Designing a minibinder for a DUF6998 domain-containing protein

The target is a DUF6998 domain-containing protein from Erythrobacteraceae.

Target sequence: MTQKHATQTIKEGLADALDELEDPDRNGKKPTLNGQWLGALGEHLVAKAYRATHAGHRVEQYDLEFGAENIEVKSTQADRITNRSLAKKRCSHVAYVRFEAVGTDLWVREMYIRRRGKPGDRPNDPENPRVSEKDRRDLLPSPDGFMIDLRKLSEDPWG

Starting binder sequence: MSERAQRIVDELLEQAGGNPVAAQHAALLYPDDDMREAIRILLERADGDERDRMRTRLPRIVGEL

This is the structural model for those sequences.
């Protein structure tokens, strides 16, 4: 996805995300945010933090480029990040972003990148590289992560 | 343009409880020019320890500034 496409996807989905977070009929249930929207948001955050470029919409093997390397970005709102199969991905790195909705705010609770294992690497599964808990939070400003005010993103001057 | 960036910084610090390290991460959502100017202002306002943590957490952005 290109940088312009990722930003546009984020902006276009903000109203739906806010409607889900503000839905009074959820009756205490966790909000369910659109997976493609979260994916675009996670890609944007990783691209900005690592100064990586978006690979374009025709590239299915990874999301971002960084010099000669490439990054697959996995975004989730689950309670924890689990190792995911990368068997069909031709990427050198994987980045993980975990979001948590708190009221109408969206928190980034985990954000990290790791080099993907190579065939023959020990003791890691080459498709599901082992990641320590410390490494899962290396880029965060604090152990709690950081907050994204979705309402501010939907307003001018945020664009 | 420092006026727009100052308003962005003030809002980011408010939502971050005055923590410039968290504020710089929230700035990632902005377009590149706004993000860079906001982080530059945050770096100017931060104390030495805060500035070092900002650099450690987002080394590529801070290294460009």
């Amino acid at each position: 996805m290109t940088q312009k496409h990722a930003t546009q996807t984020i902006k276009e989905g903000l109203a739906d995300a806010l409607d889900e977070l503000e839905d009074p009929d959820r009756n205490g249930k966790k909000p369910t945010l659109n997976g493609q929207w979260l994916g675009a948001l996670g890609e944007h955050l990783v691209a900005k933090a690592y100064r990586a470029t978006h690979a374009g919409h025709r590239v299915e093997q990874y999301d971002l480029e960084f010099g000669a390397e490439n990054i697959e970005v996995k975004s989730t709102q689950a309670d924890r990040i689990t190792n995911r199969s990368l068997a069909k991905k031709r990427c050198s790195h994987v980045a993980y972003v975990r979001f948590e909705a708190v009221g109408t705010d969206l928190w980034v609770r985990e954000m990290y990148i790791r080099r993907r294992g190579k065939p023959g690497d020990r003791p890691n599964d080459p498709e599901n590289p082992r990641v320590s808990e410390k490494d899962r939070r290396d880029l965060l400003p604090s152990p709690d992560g950081f907050m994204i005010d979705l309402r501010k993103l939907s307003e001018d001057p945020w664009g | 343009m420092s006026e727009r960036a100052q308003r962005i910084v003030d809002e980011l610090l408010e939502q971050a409880g005055g923590n410039p390290v968290a504020a710089q991460h929230a700035a990632l959502l902005y377009p590149d020019d706004d993000m860079r100017e906001a982080i530059r202002i945050l770096l100017e306002r931060a104390d030495g320890d805060e500035r070092d943590r900002m650099r450690t957490r987002l080394p590529r952005i801070v290294g460009e500034l």

Every structure here, and every verdict on whether a change helps, harms or preserves binding, comes from computation rather than measurement.

What happens if the binder's alanine 22 goes to lysine and its arginine 57 to alanine? Ala22 rests against the target's Pro141, and Arg57 hydrogen bonds to the target's backbone at Leu140. Predicted affinity rises, and this candidate becomes the incumbent, the design on which later replacements are made. Lys22 forms a salt bridge with the target's Asp144 and lies against Phe146, while Ala57 only grazes the target. Lysine's greasy stem and charged tip plausibly suit an aromatic ring beside an acid, though the two replacements share the credit.

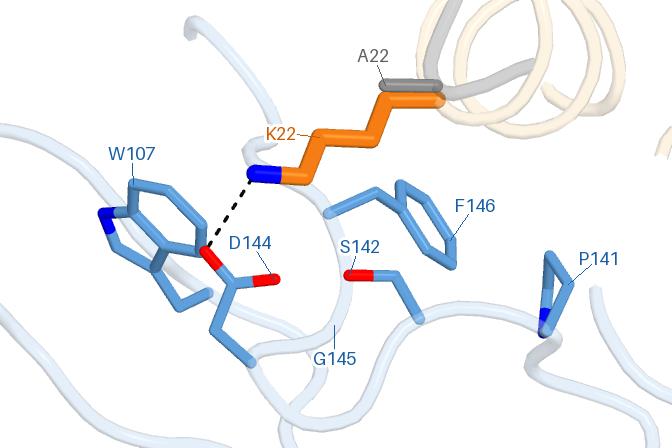
Alanine 22 to lysine near the target's Asp144 and Phe146, with the old side chain gray, the new one orange and target residues blue. Here and below, any dashes link polar atoms that lie close in one sampled model; the description keeps to bonds found in a majority of the models.

How does the incumbent take glutamine 15 to glutamate, leucine 28 to tyrosine and leucine 58 to tyrosine? Gln15 touches the target's Asp149, Leu28 nestles among its Leu45, Lys48 and Ala49, and Leu58 also meets Ala49. The combination is computed to be strongly unfavorable, with no reliable bound arrangement. Two aromatic rings may crowd Ala49, and Glu15 may repel Asp149.

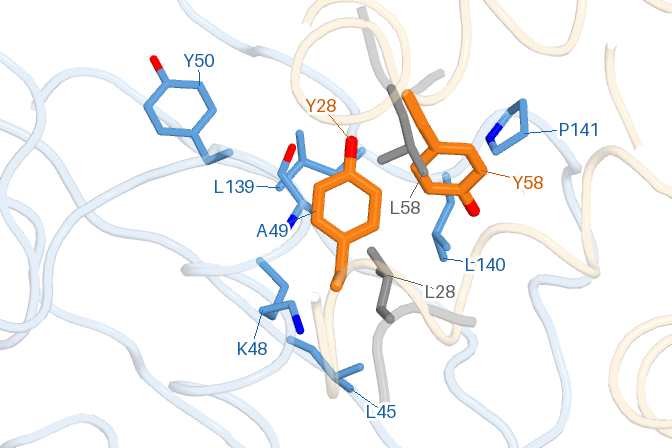
Leucines 28 and 58 to tyrosine, overlaid on the earlier design's pose, near the target's Leu45, Lys48 and Ala49.

What about arginine 7 to histidine, methionine 35 to tryptophan and arginine 60 to phenylalanine? Arg7 pairs with the target's Asp156, and Met35 leans on its Lys48. Arg60 lies against the target's Tyr50, Arg51 and Phe66 and hydrogen bonds to the Tyr50 backbone. Predicted affinity falls sharply, and the binder's placement becomes uncertain. Rigid rings may be poor substitutes for these flexible side chains.

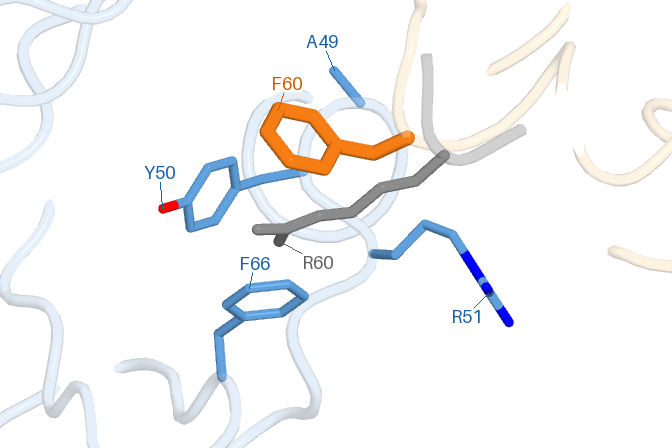
Arginine 60 to phenylalanine beside the target's Tyr50, Arg51 and Phe66.

What follows from lysine 22 to alanine with glutamate 44 to arginine? Lys22 engages the target's Asp144 and Phe146, while Glu44 has no lasting contact. The pair is expected to reduce affinity greatly. Ala22 returns to the target's Pro141, and Arg44 finds no partner. The binder also loses its Asp32 salt bridge to Arg51 and its Arg60 hydrogen bond to Tyr50. Giving up the Asp144 pairing probably costs something, though the charge reversal at 44 may contribute.

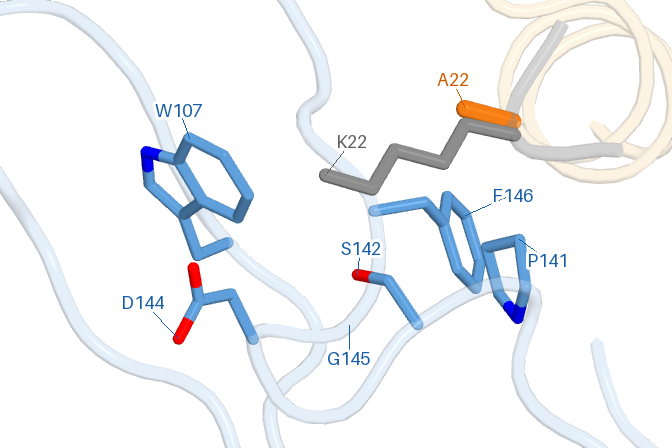
Lysine 22 to alanine near the target's Pro141, Asp144 and Phe146.

How do histidine 25 to phenylalanine and arginine 36 to alanine fare? His25 hydrogen bonds to the target's Leu139 backbone and touches Leu140, Pro141 and Phe146. Arg36 sits near a like charge, the target's Arg51. The candidate is predicted to be damaging. Phe25 gives up the hydrogen bond but contacts all those neighbors plus Met111, and Ala36 has no steady partner. The binder's Asp32 loses its salt bridge to Arg51, which may outweigh the added packing.

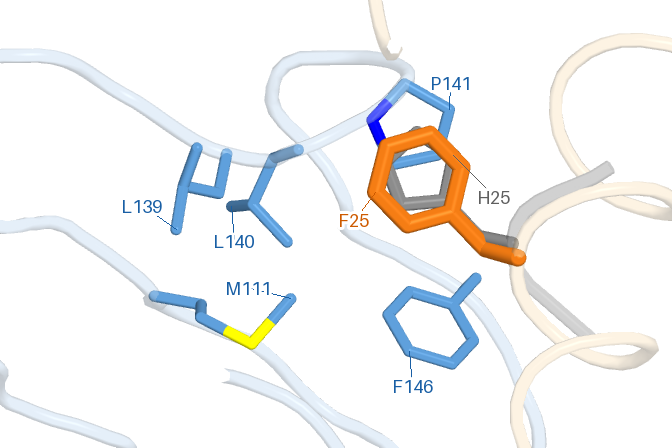
Histidine 25 to phenylalanine among the target's Met111, Leu139, Leu140, Pro141 and Phe146.

What is the effect of aspartate 34 to threonine with methionine 35 to tryptophan? Asp34 makes no consistent contact, and Met35 rests on the target's Lys48. Predicted affinity drops steeply, and no dependable complex emerges. Both candidates with Trp35 fare badly, hinting at limited room beside Lys48, although losing Asp34 could also unsettle the binder's helix.

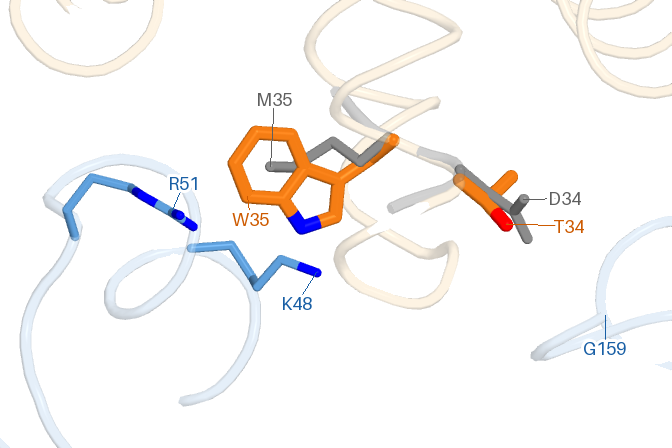
Methionine 35 to tryptophan and aspartate 34 to threonine, overlaid on the earlier design's pose, near the target's Lys48 and Arg51.

Where do glutamine 15 to methionine, lysine 22 to arginine and glutamate 64 to methionine lead? On the target, Gln15 meets Asp149, Lys22 meets Asp144 and Phe146, and Glu64 forms a salt bridge with Arg51. The set is computed to be highly unfavorable. Met15 adds contact with the target's Lys152, and Arg22 keeps lysine's partners while reaching Trp107 and the Gly145 backbone. However, Met64 only brushes Arg51, and the binder's Asp32 lets go of it too. Leaving that arginine without its acidic partners may cost more than the new contacts return.

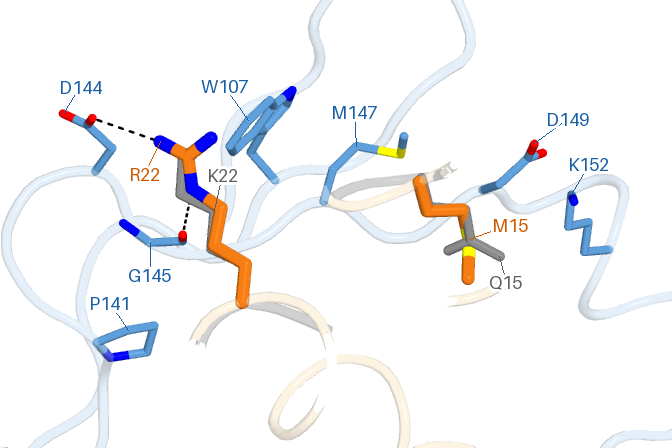
Lysine 22 to arginine and glutamine 15 to methionine near the target's Trp107, Asp144, Asp149 and Lys152.

What if histidine 25 goes to tryptophan, arginine 60 to glutamate and glutamate 64 to glutamine? His25 lies along the target's Leu139 to Pro141, Arg60 against its Tyr50 and Phe66, and Glu64 pairs with its Arg51. These replacements are expected to reduce affinity severely, and the model cannot settle on a binding mode. Tryptophan may be too large here, and Gln64 lacks the charge for a salt bridge.

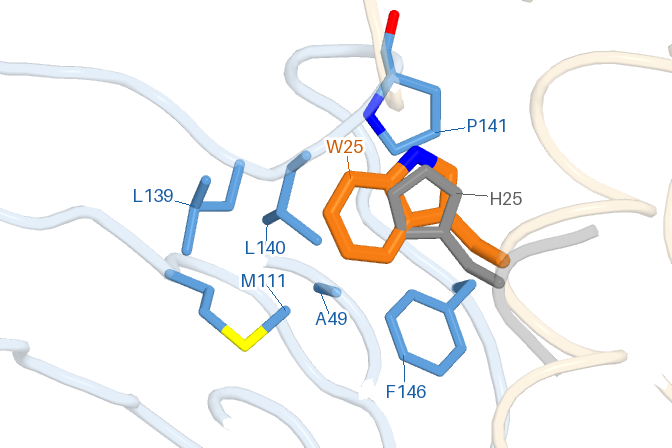
Histidine 25 to tryptophan near the target's Leu139, Pro141 and Phe146.

How does histidine 25 to tyrosine do alongside arginine 60 to valine and isoleucine 61 to glutamate? His25 bonds to the target's Leu139 backbone, while Arg60 and Ile61 both lie against its Arg51. Predicted affinity falls a long way, with no trustworthy placement. Tyrosine's hydroxyl may be awkward among nonpolar neighbors, and valine is probably too short to stand in for Arg60.

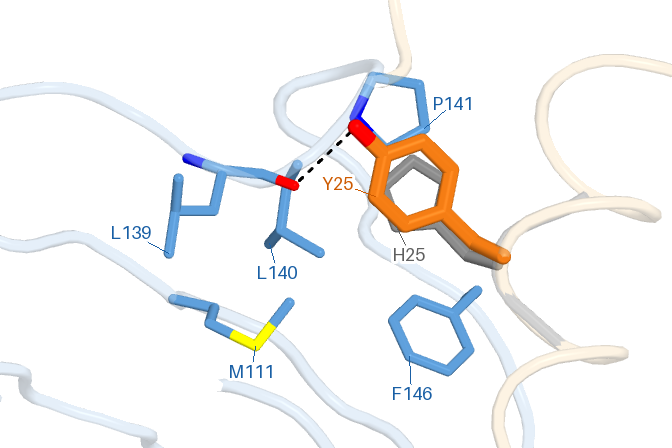
Histidine 25 to tyrosine among the target's Met111, Leu139, Pro141 and Phe146.

What comes of lysine 22 to tryptophan, arginine 60 to glutamine and glutamate 64 to aspartate? Lys22 and Glu64 form salt bridges with the target's Asp144 and Arg51 respectively, and Arg60 bonds to its Tyr50 backbone. The trio is predicted to be very damaging, leaving the complex ill-defined. Tryptophan cannot supply the charge that Asp144 attracts, and the shorter side chains at 60 and 64 may fall short of their partners.

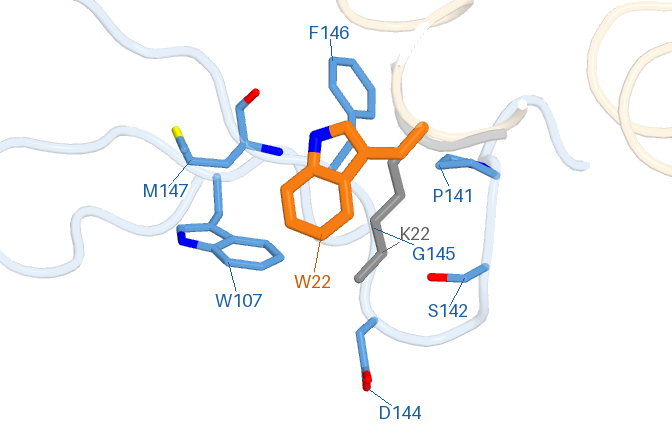
Lysine 22 to tryptophan near the target's Trp107, Asp144 and Phe146.

What about lysine 22 to alanine paired with glutamine 24 to methionine? Lys22 reaches the target's Asp144 and Phe146, whereas Gln24 has no stable contact. A large fall in affinity is predicted. Ala22 only skims the target, and Met24 stays unengaged. Despite some new packing elsewhere, the binder's Leu29 leaves Leu153 and its Arg60 loses the Tyr50 hydrogen bond. Two poor results with Ala22, beside different companion replacements, strengthen the case for lysine.

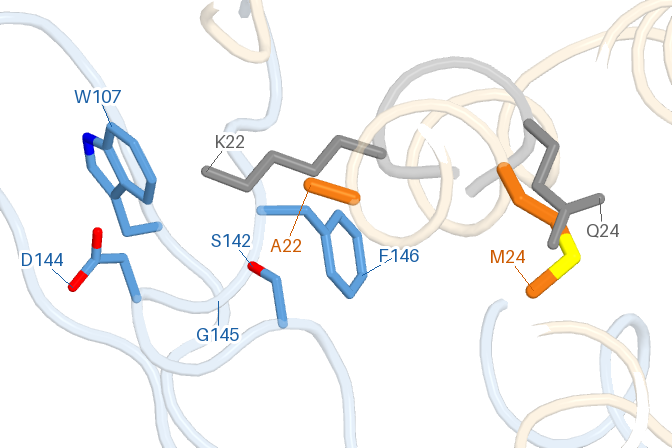
Lysine 22 to alanine and glutamine 24 to methionine near the target's Ser142, Asp144 and Phe146.

How do arginine 7 to lysine, leucine 28 to isoleucine and arginine 60 to glutamate turn out? On the target, Arg7 pairs with Asp156, Leu28 fits against Leu45, Lys48 and Ala49, and Arg60 covers Tyr50 and Phe66. The result is computed to be markedly unfavorable, and the binder's position is unresolved. Isoleucine branches close to the backbone and may fit differently from leucine, but the charge reversal at 60 is an equally plausible cause.

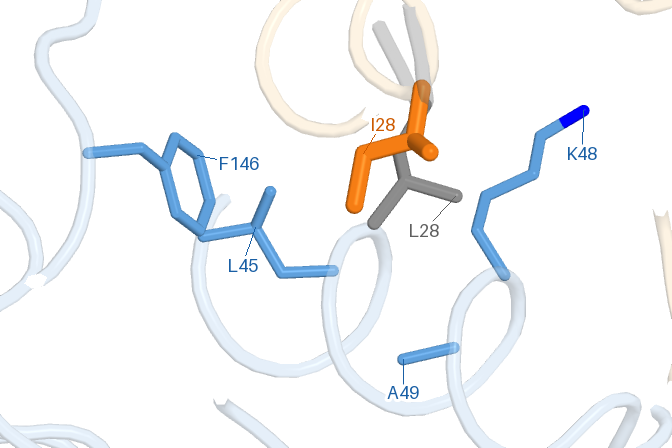
Leucine 28 to isoleucine beside the target's Leu45, Lys48 and Ala49.

What happens when arginines 4 and 7 go to lysine and arginine 60 to asparagine? Arg4 and Arg7 form salt bridges with the target's Asp156. Arg60 engages its Tyr50, Arg51 and Phe66, close to the like charge of Arg137. Predicted affinity falls, though less drastically. Asn60 keeps the hydrogen bond and packing without the repulsion, but neither lysine holds on to the target, and the binder's Lys22 slips off Phe146. The lost Asp156 pairings are a likely cause, so preserving charge alone may not suffice.

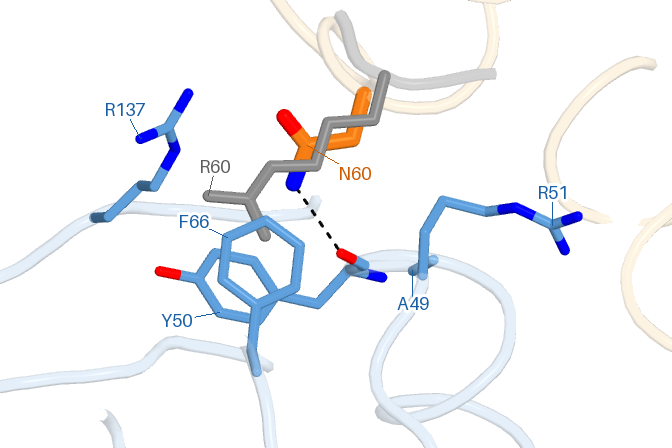
Arginine 60 to asparagine near the target's Tyr50, Arg51, Phe66 and Arg137.

What do lysine 22 to leucine, leucine 29 to arginine and methionine 35 to phenylalanine do together? Lys22 pairs with the target's Asp144, Leu29 sits among its Leu45, Ile148 and Leu153, and Met35 touches its Lys48. They are expected to reduce affinity greatly, and no convincing bound structure appears. Arg29 would bring a charge into a hydrophobic patch, while Leu22 forfeits a salt bridge.

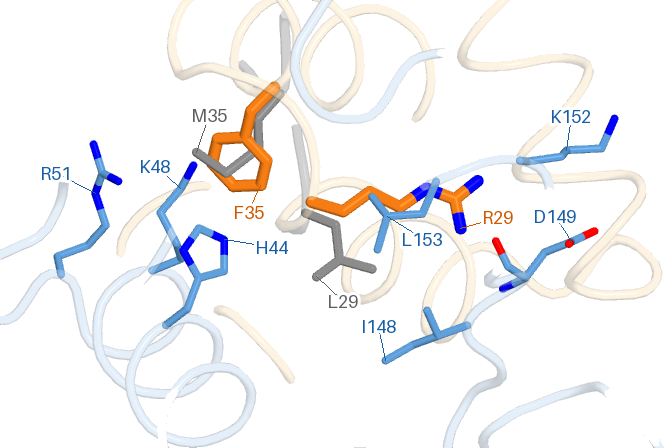
Leucine 29 to arginine and methionine 35 to phenylalanine, overlaid on the earlier design's pose, near the target's Lys48, Ile148 and Leu153.

How does the binder respond to arginine 36 to phenylalanine and alanine 57 to arginine? Arg36 is near the target's positive Arg51, and Ala57 lightly touches its Leu139 and Pro141. The pair is predicted to be tolerated, with little change in affinity, so the incumbent stays. Phe36 lies against Arg51 and Arg57 against Pro141. Unless their effects cancel, both positions are permissive, which points to Lys22 as the source of the first gain.

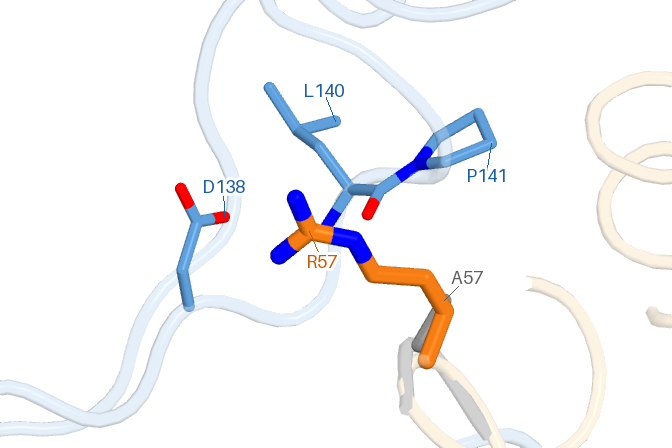
Alanine 57 to arginine near the target's Asp138, Leu140 and Pro141.

What results from alanine 26 to leucine with leucine 28 to glutamate? Ala26 just reaches the target's Phe146 and Met147, and Leu28 presses against its Leu45, Lys48 and Ala49. Predicted affinity plunges, and the bound geometry is unreliable. Glutamate probably suits Leu45 and Ala49 poorly despite the nearby lysine, and Leu26 may lack room.

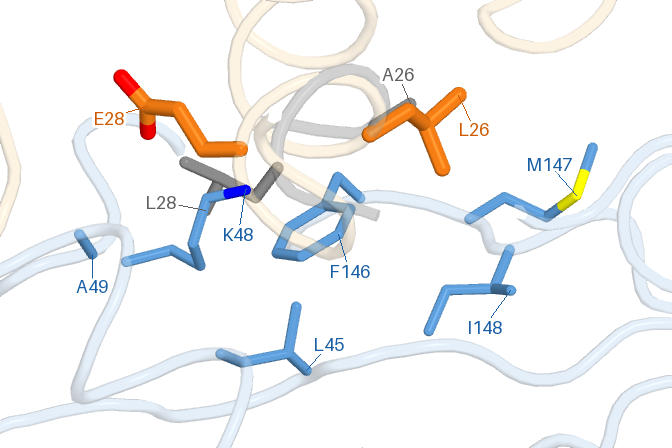
Leucine 28 to glutamate and alanine 26 to leucine, overlaid on the earlier design's pose, near the target's Leu45, Ala49, Phe146 and Met147.

What if methionine 35 goes to glutamate and arginine 60 to alanine? Met35 lies along the target's Lys48, and Arg60 spans its Tyr50, Arg51 and Phe66. This is computed to be strongly unfavorable, with no clear docking arrangement. Although Glu35 could in principle pair with Lys48, both replacements remove surface that probably helps seat the binder.

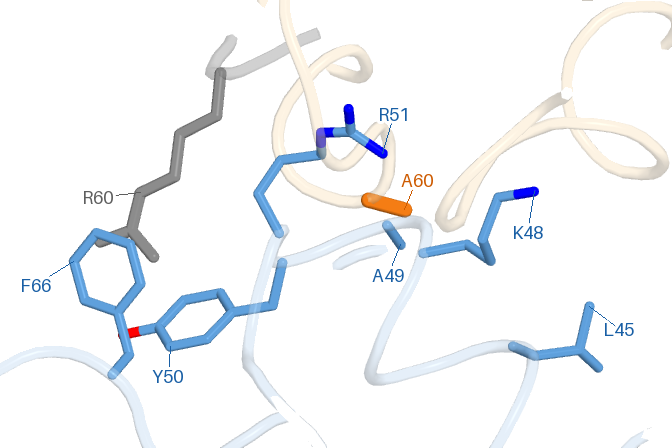
Arginine 60 to alanine, overlaid on the earlier design's pose, beside the target's Tyr50, Arg51 and Phe66.

How do isoleucine 61 to methionine and glutamate 64 to tryptophan fare? Both original residues meet the target's Arg51, Ile61 by packing and Glu64 through a salt bridge. The candidate is predicted to be highly damaging, and its placement is doubtful. Trp64 trades a complementary charge for bulk, a plausible liability, though Met61 may share the blame.

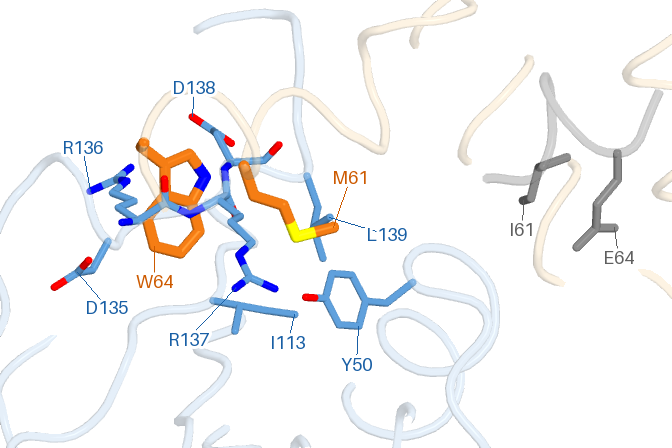
Isoleucine 61 to methionine and glutamate 64 to tryptophan, overlaid on the earlier design's pose, near the target's Tyr50, Arg137 and Leu139.

What follows from histidine 25 to phenylalanine, alanine 27 to serine and isoleucine 61 to valine? His25 bonds to the target's Leu139 backbone and touches Leu140, Pro141 and Phe146. Ala27 has no regular partner, and Ile61 rests on the target's Arg51. The combination is expected to enhance affinity and becomes the incumbent. Phe25 packs against histidine's former neighbors, Ser27 stays unengaged and Val61 remains on Arg51. The binder's Glu64 now packs against Arg51 too, while its Val21 leaves Pro141. Phenylalanine plausibly suits this nonpolar patch, but it also appears in an earlier setback with Ala36, so the gain cannot be assigned to it alone.

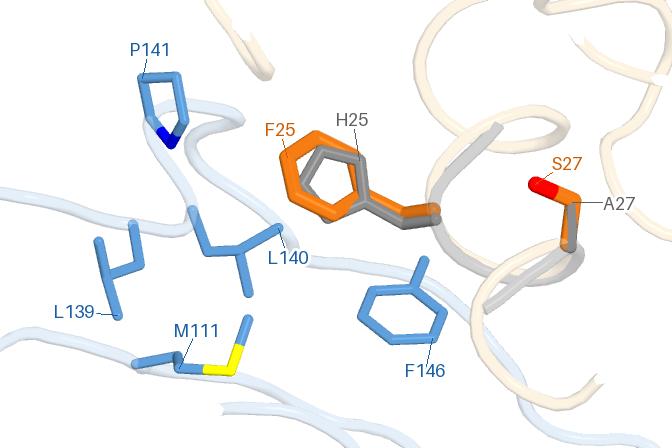
Histidine 25 to phenylalanine and alanine 27 to serine near the target's Leu139, Leu140, Pro141 and Phe146.

This candidate is the best overall, carrying Lys22, Phe25, Ser27, Ala57 and Val61. Its predicted affinity is far above the starting design's, and its interface is modelled with confidence.

Final binder sequence: MSERAQRIVDELLEQAGGNPVKAQFASLLYPDDDMREAIRILLERADGDERDRMRTALPRVVGEL

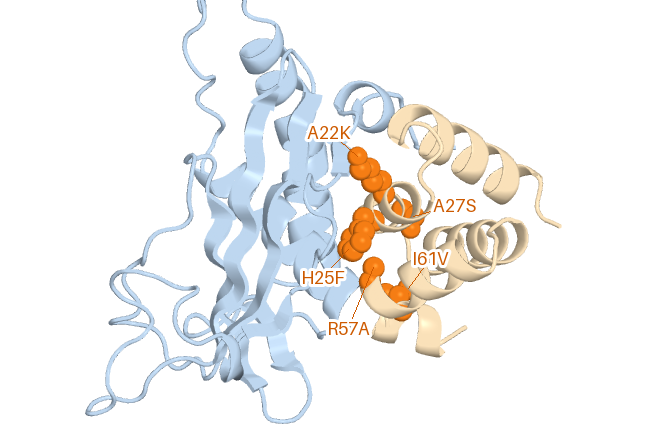
The whole final complex, with the target pale blue, the binder pale orange and side chains that differ from the start as orange spheres.

The predictions favor a nonpolar center flanked by matched charges, although no replacement is tested alone. In the center, they favor the binder's Leu28 and Leu29 against the target's Leu45, Ala49, Ile148 and Leu153, a flexible Met35 along Lys48, and a modest ring at 25 against Leu139 to Pro141 and Phe146. Around it, they favor the binder's Lys22 for the target's Asp144, acids at 32 and 64 for Lys48 and Arg51, Arg60 against Tyr50 and Phe66, and a branched nonpolar residue at 61. Arginines 4 and 7 seem worth keeping, while positions 36 and 57 appear to allow some variety. The predictions disfavor candidates that put charges at 28 or 29, add bulky rings at 28, 35 or 58, go beyond phenylalanine's size at 25, or strip the target's Asp144 or Arg51 of oppositely charged partners.